# Side-chain swaps in a minibinder against a SpoU-type methyltransferase

Target sequence: MKNYAGLTREERIQKAMSLRKDDFCLVLENLAEESNIAAILRTAEAFGVGKVCIIHPLGSKPHINRGAAKGAVQWLNIEFFTSVSLCFHELRTANFELIGALVDPQAKVLWQEDFSGKVAIVVGNEAQGMSEEAQKLVDKNIYLPMLGLTESLNVSVAAAIFLYEVIRQKER

Starting binder sequence: MRTLPEFLEEMGEVIAEYANISRVRFVPPPSVEDAYDIFESFFVAVLPPDSERSKAARKRLSEIRRRYRRQ

This is the structural model for those sequences.
């Protein structure tokens, strides 16, 4: 990791932006909880994710909470989409492979997937996961094995683990 | 009279300025009302609540929406 000590605020910002990875995208499909969104965006910024795509379907009303999370987004490249198909089409046109966070019979355990190319990780709604449309359109899926009685992790925790594995592979 | 794209550009400038985001883009362009809802939800998620910065951003977004509604 690069050392920021001794840099002015402007110099730190430029250095962080230069470290963003243009082959690493995150897609947030219809997340409902603002605290989860804030936590995920903070993690994405910290790991140098090159772009975050937020899919907010028309007519969807995220739950607005006055006591919302204290996250600060800094210097992310963020794009908003109103449909899954438009988001995924644009990412495929840019040669990204779309990888969903979903347990299914064909999914690979996170650490078995190769993230060396251009990858976009898709994280779905807290309660429902990825929409049926998103599930049909991703190229493949990954999951975290649950060895205990817990069936799933909080979405922001899961996203952080997925993002860490991607950056771990790309930083080799 | 201002067009829909011009209102969306104004809103995008507020978000970029107040959230320190290097790029904000809608695909496809939404209505001003949908854009307002998306940005308000985003600001709640990423700015400290009750900060002067958050209040100023919300005021500017609300003013843009109000001008759109009046024309």
């Amino acid at each position: 990791m690069k050392n920021y000590a001794g840099l002015t605020r402007e110099e730190r910002i430029q250095k962080a932006m230069s470290l963003r990875k243009d082959d690493f995208c995150l897609v947030l499909e219809n997340l409902a909880e603002e605290s989860n969104i804030a936590a995920i965006l903070r993690t994405a910024e910290a790991f140098g994710v090159g772009k975050v795509c937020i899919i907010h379907p028309l007519g969807s009303k995220p739950h607005i909470n006055r006591g919302a999370a204290k996250g600060a987004v800094q210097w992310l490249n963020i794009e908003f989409f109103t449909s899954v198909s438009l988001c995924f089409h644009e990412l495929r046109t840019a040669n990204f492979e779309l990888i969903g966070a979903l347990v299914d019979p064909q999914a690979k355990v996170l650490w078995q997937e190769d993230f060396s190319g251009k990858v976009a990780i898709v994280v779905g709604n807290e309660a429902q996961g990825m929409s049926e449309e998103a599930q049909k359109l991703v190229d493949k899926n990954i999951y975290l094995p649950m060895l205990g009685l817990t069936e799933s992790l909080n979405v922001s925790v899961a996203a952080a683990i997925f993002l860490y594995e991607v950056i771990r592979q790309k930083e080799r | 009279m201002r067009t829909l794209p011009e209102f969306l550009e104004e809103m995008g400038e507020v978000i970029a300025e107040y959230a320190n985001i290097s790029r904000v883009r809608f695909v496809p362009p939404p209505s001003v009302e949908d854009a307002y809802d998306i940005f308000e939800s985003f600001f709640v998620a990423v700015l400290p609540p009750d900060s002067e910065r958050s209040k100023a951003a919300r005021k500017r977004l609300s003013e843009i929406r109000r001008r759109y509604r009046r024309q």

The target was a tRNA/rRNA methyltransferase SpoU type domain-containing protein from Candidatus Daviesbacteria, and the binder was a 71-residue minibinder. All structures and outcomes here are computed predictions, not measurements.

The site centred on the target strand from N77 to F81. Binder residues 23 to 27 paired with it through backbone hydrogen bonds, while the preceding loop met target R20, W75 and L76. Alongside, the binder's second helix covered a largely nonpolar surface that included target I37, L41, I54 and F80. Each mutant was made from the best design so far, called the incumbent, and compared with it.

## 1. R25L and D37Y

The R25L, D37Y mutant was predicted to bind worse than the starting design. On the binder strand, R25 had formed salt bridges with target E79 and E90, whereas D37, on the second helix, had only grazed target K61. Leucine cannot pair with acids, a plausible cost, but the mutant had no reliable pose in which to check this.

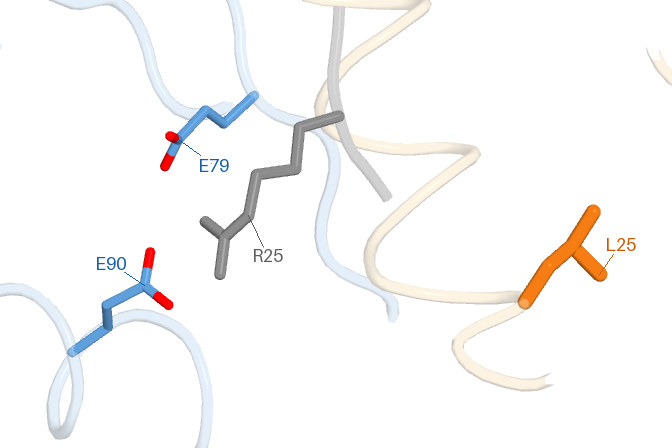
R25L laid onto the earlier pose near target E79 and E90, with the old side chain gray, the new one orange and target residues blue. The close-ups each come from a single predicted structure, whose polar contacts are dashed; the text counts only contacts that most of the models share.

## 2. I21M, R25K, I38V and P49K

Together, I21M, R25K, I38V and P49K decreased predicted affinity. Besides the R25 salt bridges, these swaps involved the packing of binder I21 on target I78 and of binder I38 on target H56 and F80. Binder P49 had merely brushed target A69. The new complex was too uncertain to single out a cause.

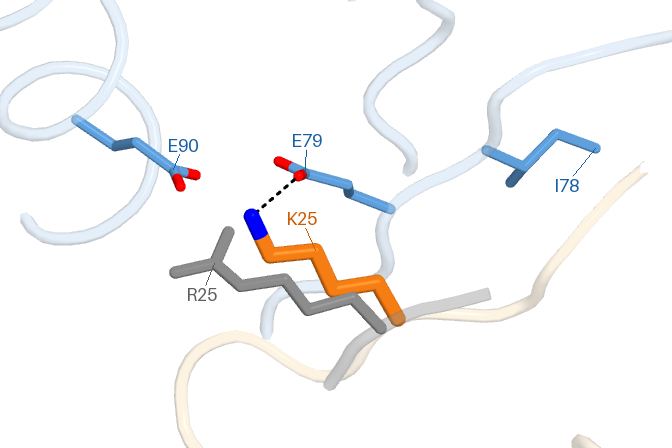
R25K beside target I78, E79 and E90.

## 3. R23E

The predicted effect of R23E was negative. This binder strand arginine had lain against target N77 and formed a salt bridge with E79. No dependable pose emerged, but reversing the charge probably replaced attraction to target E79 with repulsion.

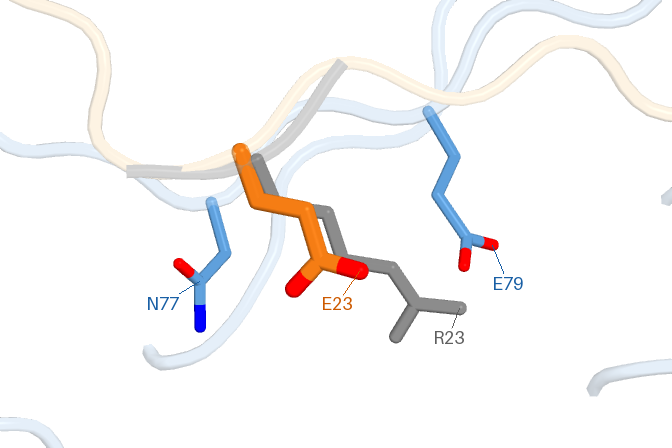
R23E with target N77 and E79.

## 4. P28F and E40A

With P28F and E40A, the binder was predicted to bind more weakly. P28, just past the binder strand, had rested on target L86, while binder E40 had no lasting contact. A phenyl ring may have been too bulky at position 28, although that swap was not tested alone and the mutant's placement was uncertain.

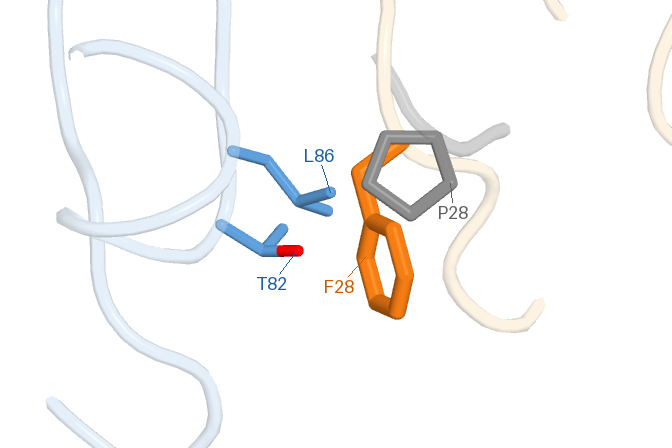
P28F near target T82 and L86.

## 5. R25N and F42L

Swapping in R25N and F42L lowered predicted affinity. Binder F42 had nestled among target L41, I54 and F80, a nonpolar space that leucine would fill less fully. Asparagine, short and neutral, could not reproduce the salt bridges of binder R25. Without a trustworthy pose, either explanation remained possible.

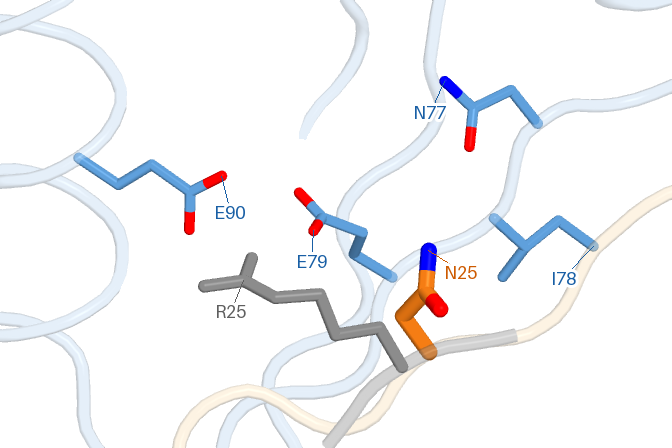
R25N with target N77, I78, E79 and E90.

## 6. S22A, R25K, I38K and A45L

The mutant carrying S22A, R25K, I38K and A45L was predicted to bind worse. Binder position 22, formerly hydrogen-bonded to target R20, lost its hydroxyl. A charge replaced the isoleucine that had touched target H56 and F80, and leucine added bulk where binder A45 had met target E34 and I37. Any of these might have hurt, but no clear binding arrangement was available to tell them apart.

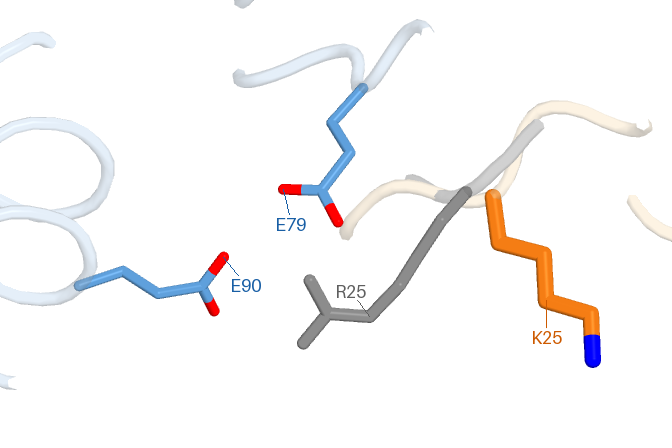
R25K laid onto the earlier pose, beside target E79 and E90.

## 7. I38N

On its own, I38N decreased predicted affinity. A polar amide replaced the hydrocarbon that the binder helix had set against target H56 and F80. The mutant could not be placed reliably, but the result suggested that this surface preferred a nonpolar partner.

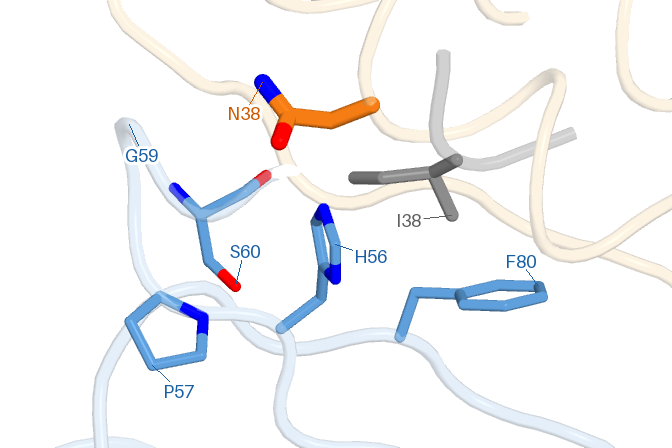
I38N laid onto the earlier pose, near target H56, S60 and F80.

## 8. R25K, I38L, F39Y and P49I

The swaps R25K, I38L, F39Y and P49I left predicted affinity about the same, so the starting design remained the incumbent. Binder K25 kept the packing on target E79 and the backbone bond to F80, but made no salt bridges. Binder L38 only skimmed target H56, Y39 lost hold of target F80, and I49 grazed target K70. Binder N20 shifted from target W75 to Q74, and binder S22 lost hydrogen bonds to target R20 and L76.

The contacts did not explain why so many losses cost so little. Lysine at position 25 was evidently tolerable in this company, which cautions against blaming it for mutants 2 and 6.

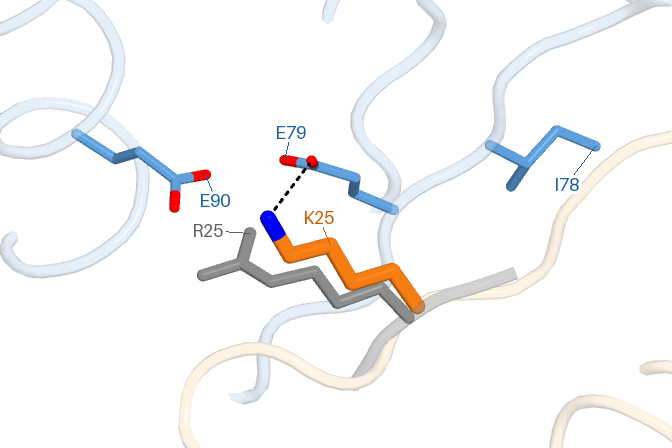
R25K alongside target I78, E79 and E90.

## 9. P28G

The P28G mutant was predicted to bind far more tightly and became the incumbent. Where proline had leaned on target L86, glycine made only glancing contact with T82 and L86. The gains lay elsewhere: binder P29 settled on target T82, binder S22 met target W75, and binder R23 formed a backbone hydrogen bond with target L76, though S22 gave up a bond to that residue. Glycine allows backbone angles that proline forbids, so it may have let the strand and its flanking loops seat more comfortably.

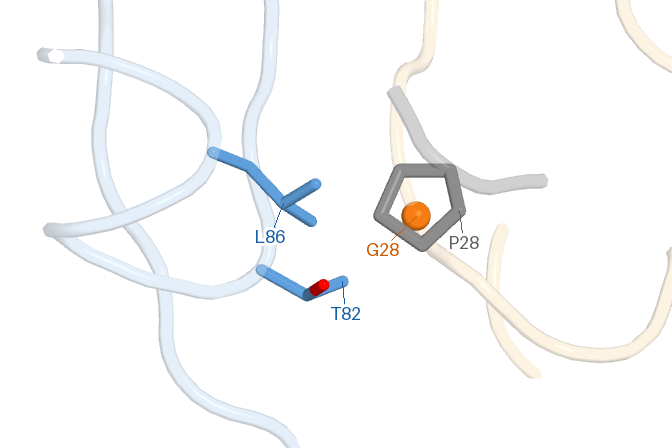
P28G with target T82 and L86.

## 10. L47M

L47M had an essentially neutral predicted effect and was not kept. In the loop after the binder's second helix, leucine had made no persistent contact, and methionine only just reached target A69. Binder F42 gained packing on target I78 while binder N20 lost it on W75, perhaps an even trade.

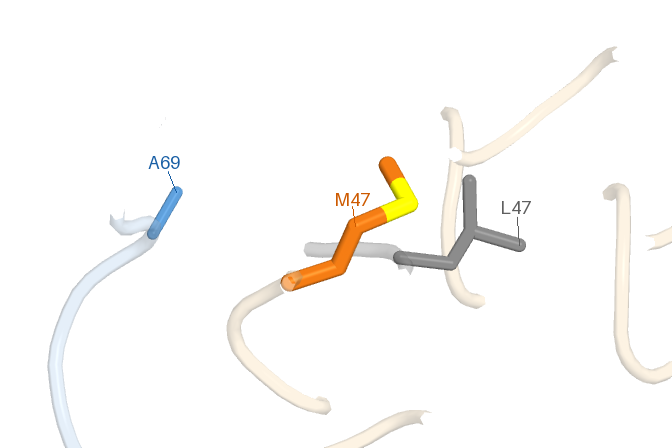
L47M near target A69.

## 11. V44L and V46A

The pair V44L and V46A had a negative predicted effect. Late in the binder's second helix, V44 had touched target E34, whereas the longer leucine met I64 instead. Alanine lost the faint contact between binder V46 and target V73. This end of the helix may have fitted less snugly, but the swaps were not separated.

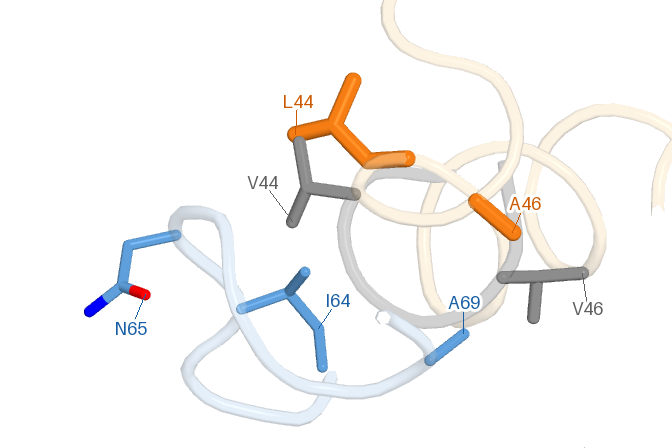
V44L and V46A near target I64, N65 and A69, with the old binder laid onto the new pose.

## 12. V27M and V44Q

With V27M and V44Q, predicted affinity decreased sharply. Binder M27 preserved valine's backbone bonds to target F80 and T82 and its packing on F81. Binder position 44 again switched from target E34 to I64. These modest changes did not account for so large a drop. Losing strand-favoring valine, or putting a polar amide against target I64, might have contributed.

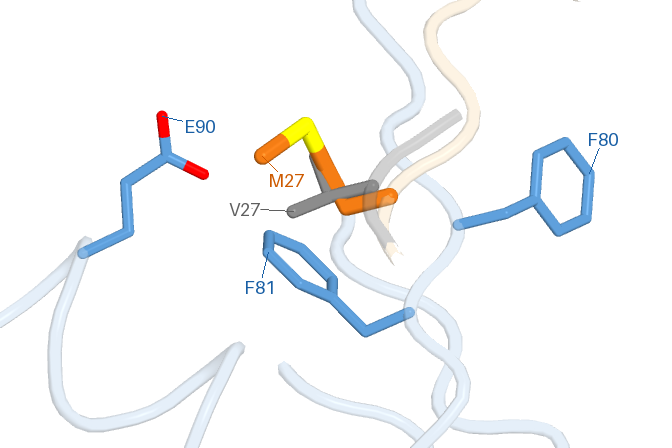
V27M beside target F80, F81 and E90.

## 13. S22P and R23T

The S22P, R23T mutant was predicted to bind far worse. Binder P22 lay against target W75 and L76, but lacked serine's hydrogen bonds to R20 and the L76 backbone. Binder T23 kept the backbone bond to target I78 and hydrogen-bonded to N77, while losing the L76 backbone bond and the E79 salt bridge. Binder N20 also lost its backbone bond to target W75, although binder G28 gained a hydrogen bond to T82. Proline has no backbone NH to donate, so it may have frayed this end of the pairing; threonine's share remained unknown.

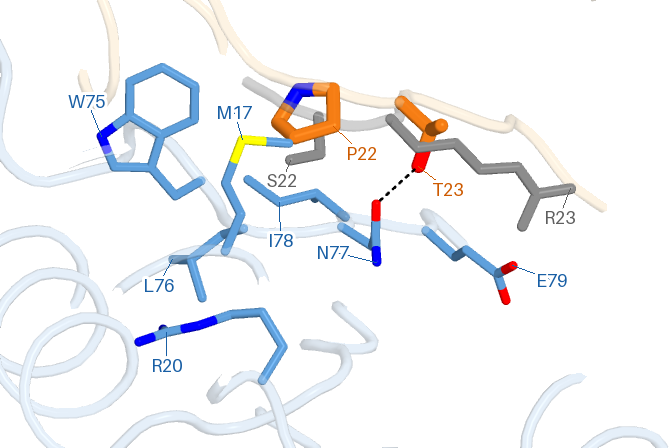
S22P and R23T with target R20, W75, L76, N77, I78 and E79.

## 14. S41R

S41R decreased predicted affinity. Serine, on the binder's second helix, had simply rested against target P62. Arginine retained that contact, packed against target H56, and hydrogen-bonded to H56, S60 and the L31 backbone. Among other shifts, binder F42 traded target I37 for I78. The richer contacts did not explain the result, though confining a long, charged side chain and stripping away its water can cost more than new bonds repay.

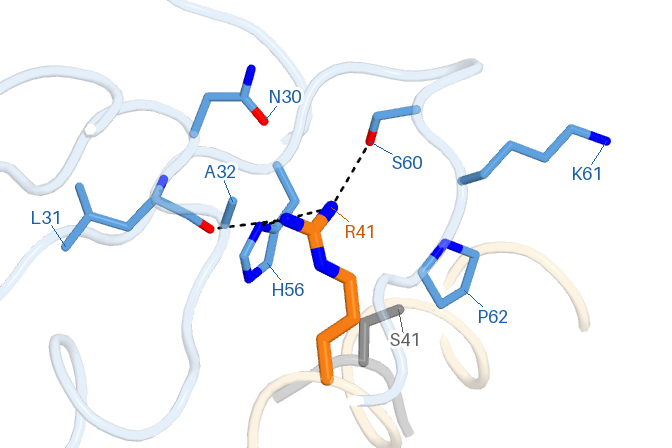
S41R among target L31, H56, S60 and P62.

## 15. E13R, I21L, S22E and L47M

The combination of E13R, I21L, S22E and L47M was predicted to bind better, and all four swaps joined P28G in the new incumbent. Binder E22 formed a salt bridge with target R20 in place of serine's hydrogen bond, reached M17, and kept the W75 packing and L76 backbone bond. Binder L21 exchanged firm contact with target I78 for light touches on V73, W75, L76 and I78. Binder R13, on the first helix, had no steady partner, and M47 grazed target A69.

Elsewhere, binder V27 and A45 gained packing on target E79 and E34, respectively, while the salt bridges from binder R23 to target E79 and from R25 to target E90 were lost. The new charge pair was a plausible source of the gain, but S22E was never isolated.

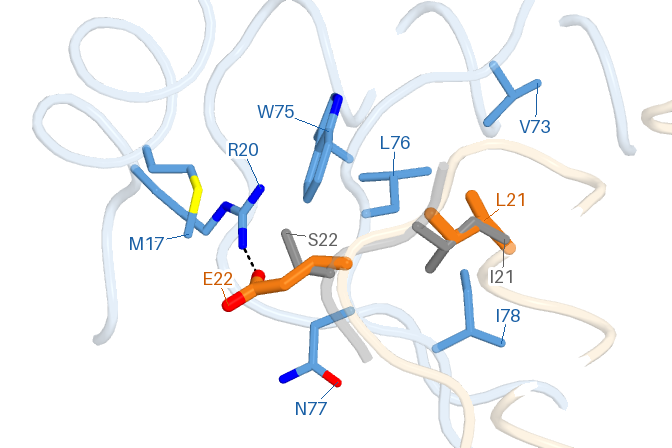
S22E and I21L near target M17, R20, V73, W75, L76 and I78.

## 16. R23S and R70A

R23S with R70A increased predicted affinity, and both swaps were carried forward. Serine made the same bonds that binder R23 had in the incumbent, to target N77 and to the backbone of L76 and I78. Position 70, on the binder's third helix, had no stable contact before or after. Binder L21 now packed against target L76, and binder E22 both touched and hydrogen-bonded to target N77. With its salt bridge already gone, R23 may have been crowding its neighbours, though a contribution from R70A could not be excluded.

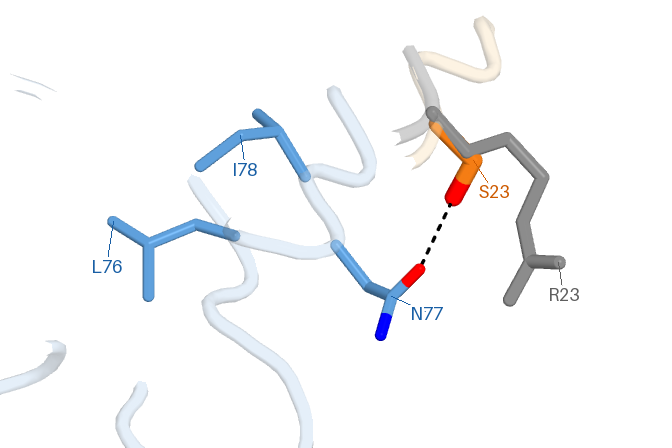
R23S with target L76, N77 and I78.

## 17. V27S

The V27S mutant was predicted to bind more weakly than the incumbent. Serine still touched target F81, kept the backbone bond to F80 and added a hydrogen bond to E79, but lost the backbone bond to T82. Branched, nonpolar valine probably held the end of the binder strand in better shape for pairing.

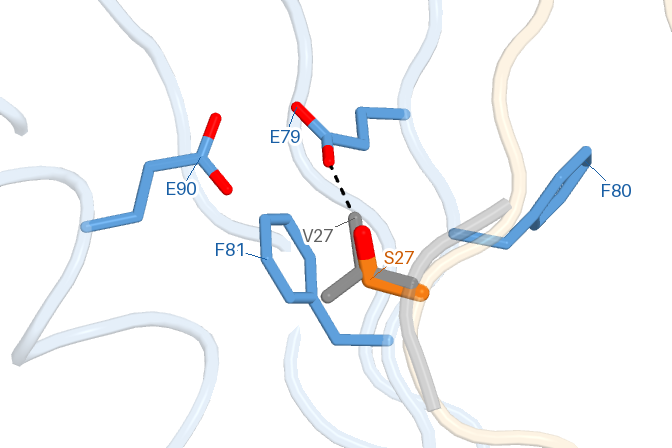
V27S beside target E79, F80, F81 and E90.

## The best design and what the target wants

Mutant 16 was the best overall, and was predicted to bind far better than the start, with a confidently modelled interface. It carried E13R, I21L, S22E, R23S, P28G, L47M and R70A.

Final binder sequence: MRTLPEFLEEMGRVIAEYANLESVRFVGPPSVEDAYDIFESFFVAVMPPDSERSKAARKRLSEIRRRYRAQ

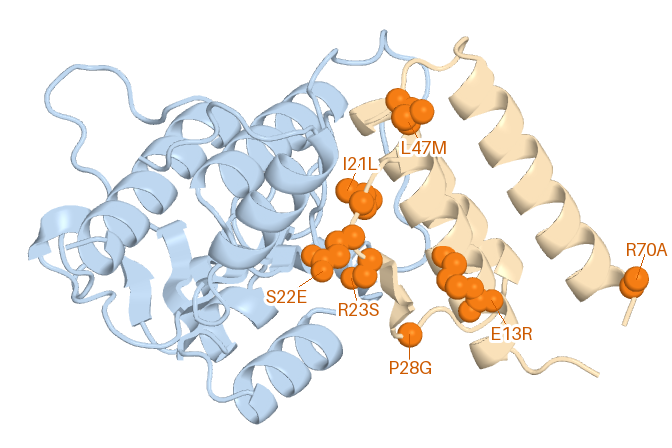
The whole final complex, with the target pale blue, the binder pale orange and side chains that differ from the start as orange spheres.

The predictions favored a binder whose residues 20 to 27 paired backbone to backbone with target W75 to T82, followed by flexible glycine at 28. The preferred combination had glutamate at 22 facing target R20, small serine at 23, and valine at 27 against target F81. Binder R25 bridged to both target E79 and E90 in the final model, although lysine was tolerated in one combination.

On the binder's second helix, the predictions favored a nonpolar residue at 38 against target H56 and F80, and serine over arginine at 41. The best design also kept phenylalanine at 42, among target L41, I54 and F80, and compact nonpolar residues at 44 to 46, though these were varied only alongside other swaps.

Single swaps argued against an acid at 23, serine at 27, asparagine at 38 and arginine at 41. Combined swaps cast more tentative doubt on proline at 22, neutral residues at 25, methionine at 27, a bulky ring at 28 and longer side chains at 44.